The target is the UPF0342 protein HMPREF9707_00361 from Falseniella ignava.

Target sequence: MSDTNIYDTANQLEREIRESSQYNALKEAFERIQANETSKKLFEEFSELNVKLQSQQVSGQEMEEADLEKIQALTEQVGLDELISDLILKEQQMSYLINDLNRVITQPLSDLYHK

Starting nanobody, numbered sequentially along the chain: QVQLVESGGGLVQAGGSLRLSCAVSGRILNNIVVGWFRQAPGKEREFVAGILRFAPVTYVADSAKGRFTISRDNAKNSVYLQMDSLKPEDTALYYCAARNFVLFGGWDPEEDYAYWGQGTQVTVSS

This is the structural model for those sequences.
């Protein structure tokens, strides 16, 4: 074992994530959206409003009627957009990779609390 | 706001099939994910499959891949889990659940789901 500290290992993992098929598929999906002004604008509006509404739902806050009308219209457009649908799939696959890695990283803590 | 009711559980022999249904009612936004989770006796609840209401995007967990299919019928506000080639280890209480769709997060963390059904029991005999 070389003179490796934990942060050198973390940096190597970050490089390997950048080389993964999941990351590169997600990157390409993002680039296609950024190159299409219609999809880019729709993606930004949909993402921002969804984050707001999710936060309100989890916290029990009441949602504004104008926002509810807007998310319905945006969602209809998103469902028809092939670039955004592809991004959603790629993001899900990337998220599973990250969740799996997190389970490995946190295993020592899990061992202490769950035997 | 959103109510979920599962149905279709029961007793089935190994190798058999069942179709679970999740009726979704209440104030249903178009921007939701509906997920199926299951909990076997003595185990933690685990993600099985998820589907978007608004786009043809689904995800099936590795343990169920190739055997389970998730689908929806938006006109009936229903989501279905078709379970084929059932094994005794598939025995569990199956829940459907709903959350808002948000980018940059997996569908498998149960803590992101705000609405849950009561569950339907699936028992697979050997």
């Amino acid at each position: 074992m070389s003179d490796t500290n934990i942060y050198d290992t973390a940096n190597q993992l970050e490089r390997e994530i950048r080389e993964s098929s999941q990351y590169n598929a997600l990157k390409e999906a993002f680039e296609r959206i950024q190159a299409n002004e219609t999809s880019k604008k729709l993606f930004e509006e949909f993402s921002e409003l969804n984050v707001k509404l999710q936060s309100q739902q989890v916290s029990g806050q009441e949602m504004e009627e104008a926002d509810l009308e807007k998310i319905q219209a945006l969602t209809e457009q998103v469902g028809l957009d092939e670039l955004i649908s592809d991004l959603i799939l790629k993001e899900q696959q990337m998220s599973y990779l990250i969740n799996d890695l997190n389970r490995v990283i946190t295993q020592p803590l899990s061992d202490l609390y769950h035997k | 706001q959103v109510q979920l009711v599962e149905s279709g559980g029961g007793l089935v022999q190994a190798g058999g099939s069942l179709r679970l249904s999740c009726a979704v009612s209440g104030r249903i936004l178009n921007n939701i994910v509906v997920g199926w989770f299951r909990q076997a006796p003595g185990k933690e609840r685990e993600f099985v499959a998820g589907i978007l209401r608004f786009a043809p995007v689904t995800y099936v967990a590795d343990s169920a891949k190739g055997r389970f299919t998730i689908s929806r019928d938006n006109a009936k506000n229903s989501v279905y889990l078709q379970m084929d080639s059932l094994k005794p280890e598939d025995t569990a209480l199956y829940y459907c659940a709903a959350r808002n769709f948000v980018l940059f997060g997996g569908w498998d963390p149960e803590e992101d789901y705000a609405y849950w059904g009561q569950g339907t029991q699936v028992t697979v005999s050997s």

All structures and changes in binding described here are computed predictions, not measurements.

The first mutant carries Y115→S in the binder's CDR3, where the tyrosine has no steady contact with the target. It is predicted to underperform the starting design, which remains the current lead. The mutant cannot be placed reliably on the target, so contacts do not explain the loss. The ring may help support the loop.

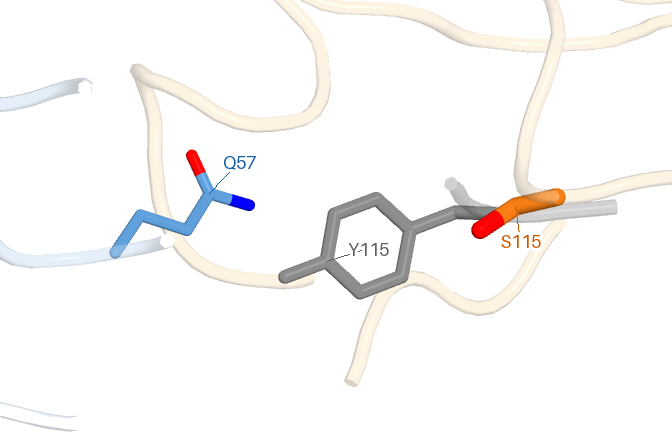
Y115→S near target Q57, with the old side chain in gray, the new one in orange and target residues in blue. Dashes in these pictures mark polar contacts in a single prediction; the text counts only contacts that most of the models share.

Next comes Y59→H in CDR2, replacing a tyrosine that rests against target Y96. The model suggests that this lowers affinity. No dependable bound structure emerges, but the smaller, more polar histidine plausibly covers that aromatic neighbour less well.

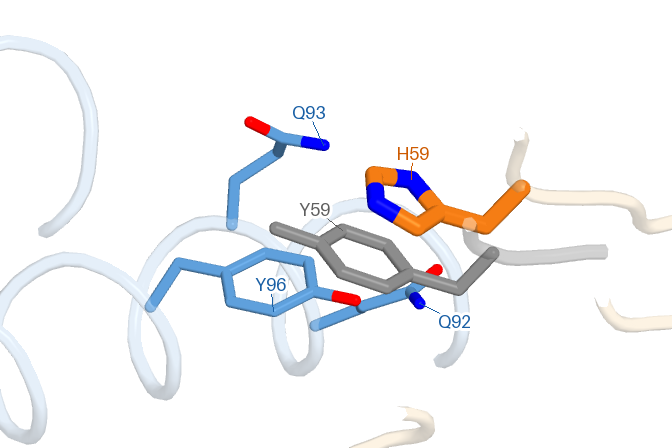
Y59→H with target Q92, Q93 and Y96.

L103→W enlarges a CDR3 leucine that touches target F43. Against the current lead, it likely ties on predicted binding, and the leucine stays. The tryptophan reaches target F43, F46, S47, L87 and I88 and hydrogen-bonds to S47. Meanwhile, binder L29 loses target L68, so a local gain may be offset elsewhere.

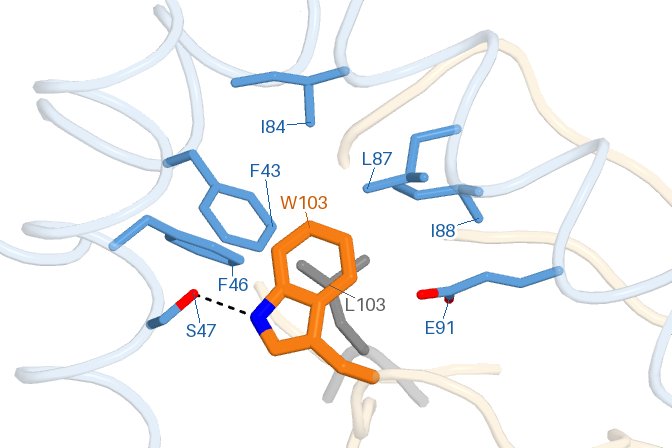
L103→W among target F43, F46, S47, L87 and I88.

In CDR1, R27→Y replaces an arginine that forms a salt bridge with target E65. In a word, the predicted result is worse. The binding geometry becomes uncertain, and a likely cause is that neutral tyrosine cannot supply the charge that pairs with glutamate.

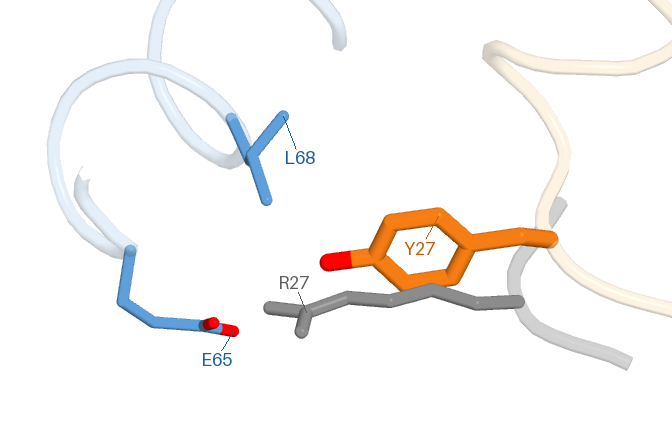
R27→Y beside target E65 and L68.

L52→F puts a ring in place of a CDR2 leucine that lies against target I88. The mutant falls short of the current lead in predicted binding. Its contacts cannot be assigned with confidence, though the larger, stiffer phenylalanine may crowd this spot.

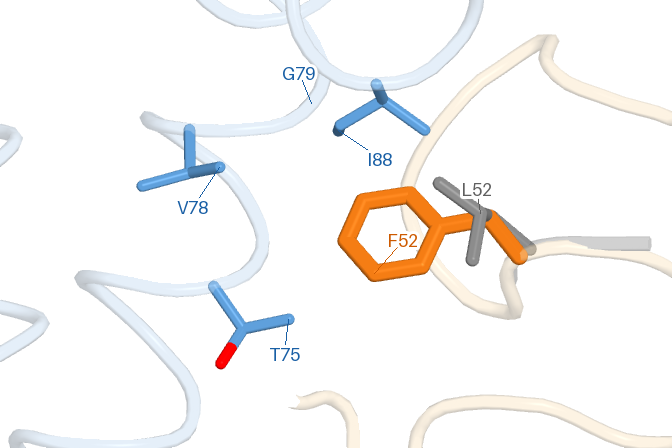
L52→F with target T75, V78, G79 and I88.

P56→V changes a CDR2 proline that only grazes target G79. Modelled affinity drops, and no convincing complex forms. So faint a contact explains little. Because proline restricts the backbone, its contribution may be to the shape of the loop.

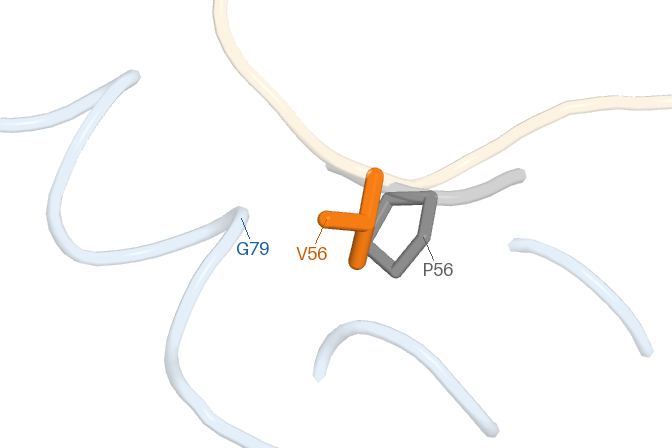
P56→V next to target G79.

Y59→W returns to the CDR2 tyrosine that leans on target Y96. This mutant likely wins on predicted binding and becomes the current lead. Tryptophan keeps target Y96 and adds Q92 and Q93, although binder L29 lets go of target L68. Together with the histidine result, this suggests that a broad ring suits this stretch of helix.

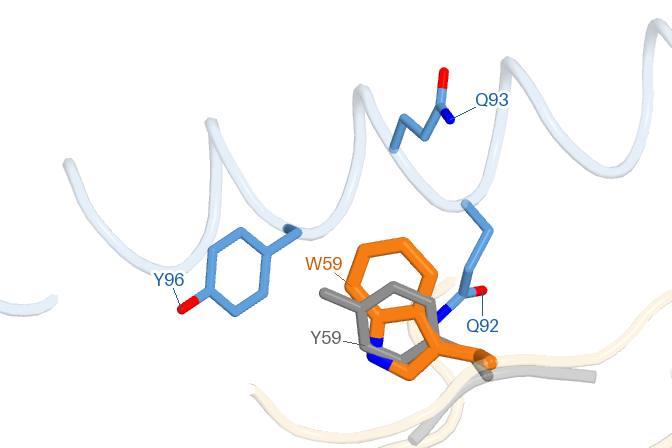
Y59→W with target Q92, Q93 and Y96.

With W59 in place, A55→G removes a CDR2 methyl group that brushes target G79 and S85. The prediction, in short, is worse. There is no trustworthy structure to inspect, but glycine's flexibility could make the loop more costly to order.

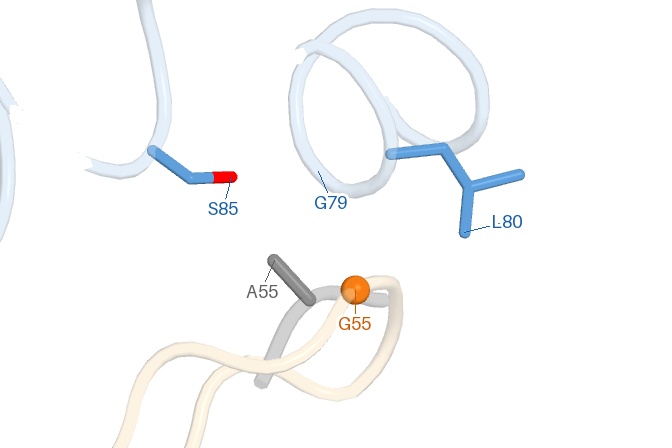
A55→G near target G79, L80 and S85.

V57→E introduces a charge at a CDR2 valine that sits against target S85 and L89. It is predicted to underperform the current lead by a wide margin. Its placement is unresolved. A carboxylate pressed against leucine would probably shed water without finding a compensating partner.

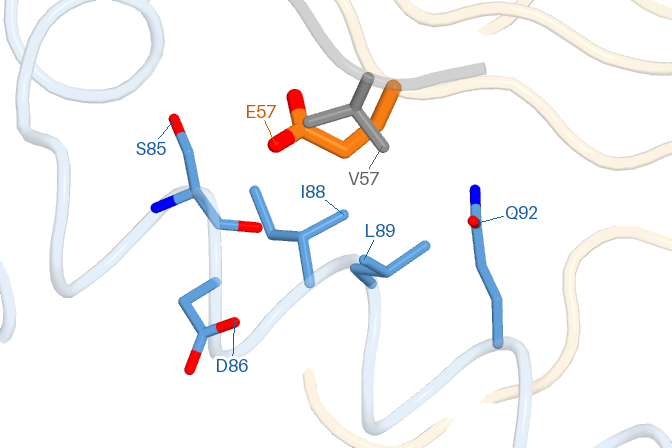
V57→E among target S85, D86, I88, L89 and Q92.

L103→Y alters the CDR3 leucine, which in the current lead touches target F46 and S47. The model puts affinity far lower than before and finds no reliable binding mode. Size alone is an unlikely cause, since tryptophan is tolerated in the starting design. Perhaps the hydroxyl points where it cannot form a hydrogen bond.

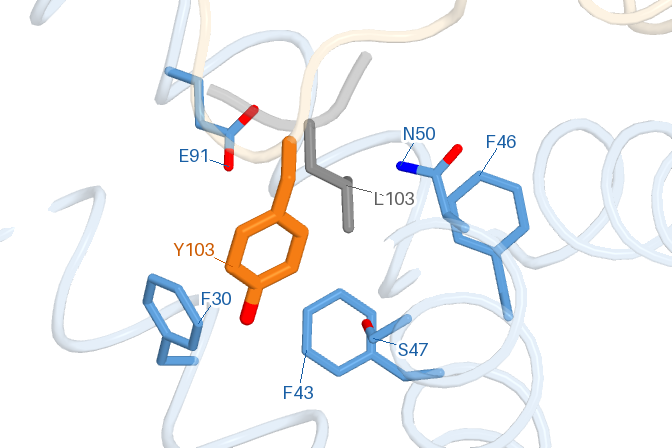
L103→Y with target F43, F46, S47, N50 and E91.

The next mutant pairs L103→Y with G105→P, changing both that leucine and a CDR3 glycine that lightly touches target Q92 and S95. It likely loses heavily on predicted binding, again without a credible complex. Proline does not rescue the tyrosine, and its own effect is unclear.

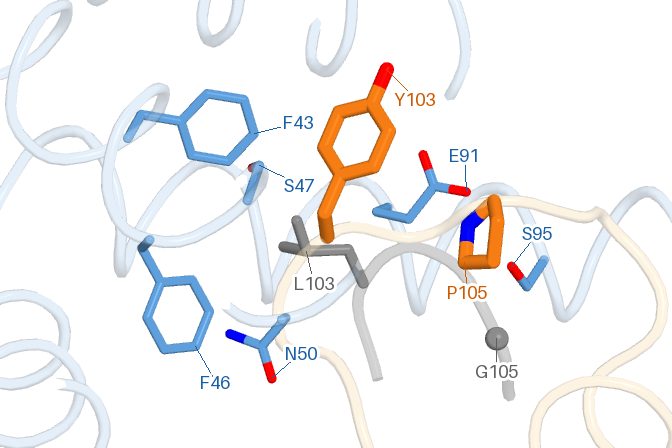
L103→Y and G105→P with target F43, F46, S47, E91 and S95.

L103→F gives phenylalanine the leucine's place against target F46 and S47. Put briefly, predicted binding is far better, and this becomes the current lead. The ring contacts target F43, F46, S47, L87, I88 and E91. The nanobody also shifts: its R27 and L29 meet target L68, and its N31 hydrogen-bonds to target N50, while its L52, W59 and W107 give up contacts. Phenylalanine is tyrosine without the hydroxyl, which supports the inference that this largely hydrophobic patch prefers a wholly nonpolar ring.

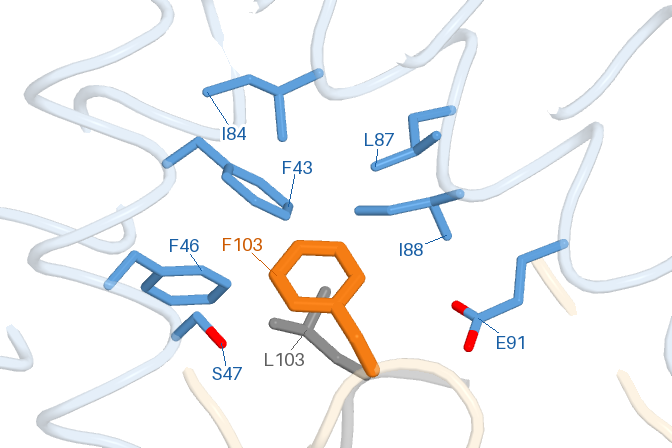
L103→F among target F43, F46, S47, L87, I88 and E91.

F103→W and D112→N come together, replacing that ring and a CDR3 aspartate that has a backbone hydrogen bond with target Q54. The pair is predicted to trail the current lead badly. Tryptophan keeps the ring's partners, adds target I84 and hydrogen-bonds to S47, but binder N112 has no steady contact, and binder V57 and T58 lose target Q92. Either mutation could be responsible, and extra contacts at one position need not improve the whole interface.

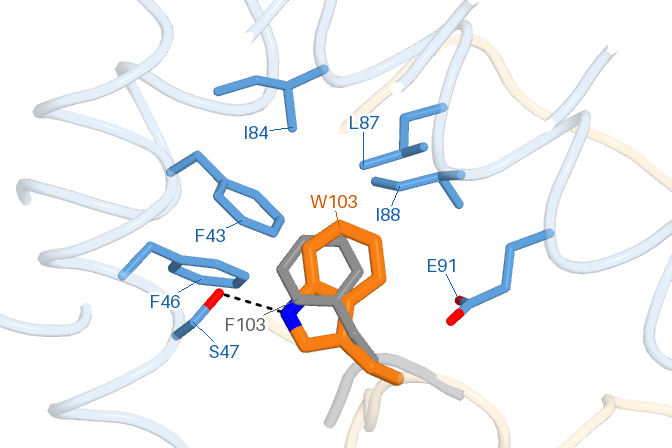
F103→W among target F43, F46, S47, I84, L87 and I88.

E111→M and D112→G remove neighbouring CDR3 acids, the first skimming target V58 and the second bonded to target Q54. The model suggests weaker affinity. Neither new residue holds a steady contact, and binder R99 and N100 also lose target Q54. The pair may therefore unsettle the loop beyond the mutated positions.

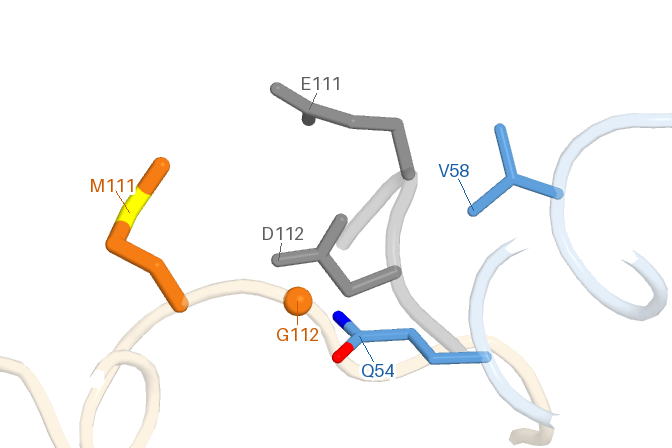
E111→M and D112→G near target Q54 and V58.

W59→Y and F103→P change the CDR2 tryptophan, now against target Q92, and the CDR3 ring seated among target F43, F46, L87 and I88. Against the current lead, this mutant likely suffers a large loss in predicted binding. Tyrosine touches target Q92 and Q93, while proline reaches only target F43 and S47. The nanobody moves, and CDR1 loses target E65 and L68. Both mutations shrink a side chain, and proline also constrains the backbone, but their effects cannot be separated.

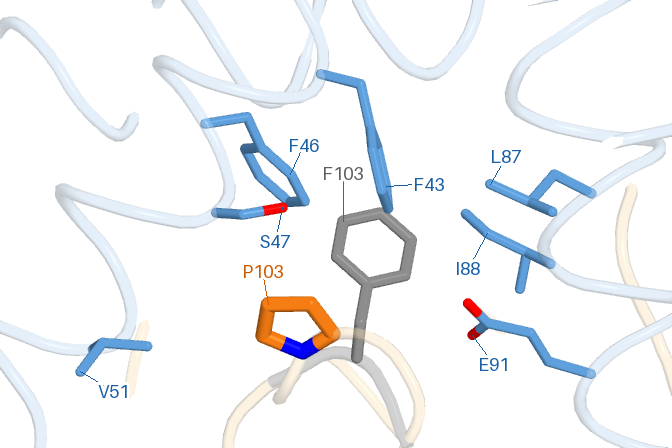
F103→P with target F43, F46, S47, L87 and I88.

A55→L and N100→L replace a CDR2 alanine, now without steady contact, and a CDR3 asparagine that touches target Q54 and has backbone hydrogen bonds with Q54 and Q57. In a word, the prediction is better, and both mutations are kept. Binder L55 meets target S85 and I88, while binder L100 lies along target L53, Q54 and Q57, retaining the backbone bond to Q54. Binder N30 also gains a hydrogen bond to the backbone of target Q72. Added nonpolar packing probably helps, though neither leucine can be credited alone.

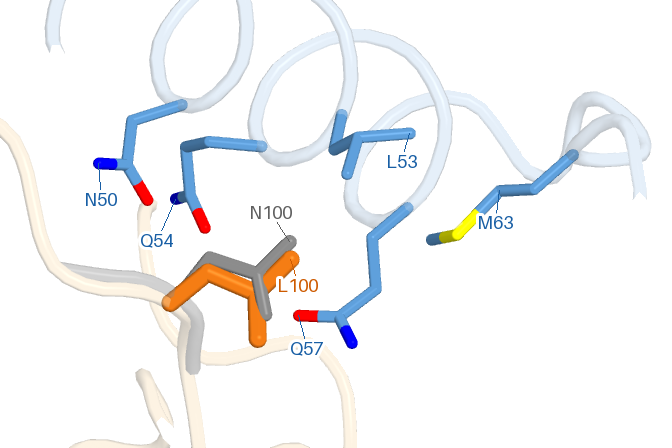
N100→L beside target L53, Q54 and Q57.

This mutant is the best design overall. It carries A55→L, Y59→W, N100→L and L103→F, has a confidently modelled interface, and is predicted to bind far better than the start.

Final sequence: QVQLVESGGGLVQAGGSLRLSCAVSGRILNNIVVGWFRQAPGKEREFVAGILRFLPVTWVADSAKGRFTISRDNAKNSVYLQMDSLKPEDTALYYCAARLFVFFGGWDPEEDYAYWGQGTQVTVSS

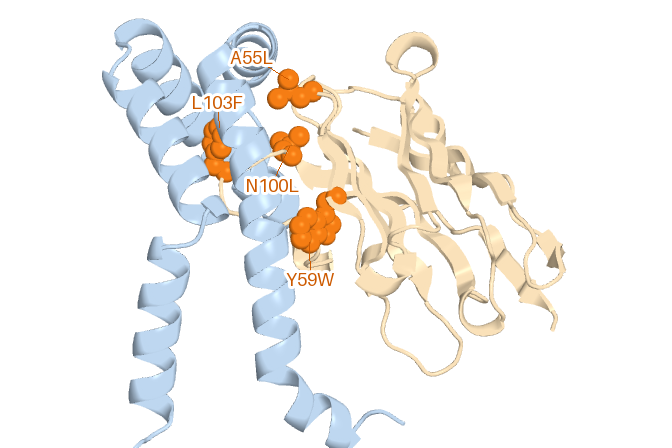
The final complex, with the target in pale blue, the binder in pale orange and side chains that differ from the start as orange spheres.

The predictions favor a binder that covers the target's hydrophobic helical surface around F43, F46, L87 and I88. The clearest preference is for phenylalanine at binder position 103, with binder F54 and F101 also engaging target F46 and I88. Elsewhere on the binder, they favor a broad aromatic at 59 against target Y96, a nonpolar residue at 57 against target L89, and leucines at 55 and 100, tested only as a pair. Polar contacts worth keeping include the salt bridge from binder R27 to target E65 and the CDR3 backbone bonds to target Q54 and E91.

The predictions disfavor tyrosine at binder position 103, glutamate at 57, histidine at 59 and phenylalanine at 52. They also argue for caution where contact is slight or absent, since A55→G, P56→V and Y115→S each weaken modelled binding, possibly by disturbing the loops that present the interface.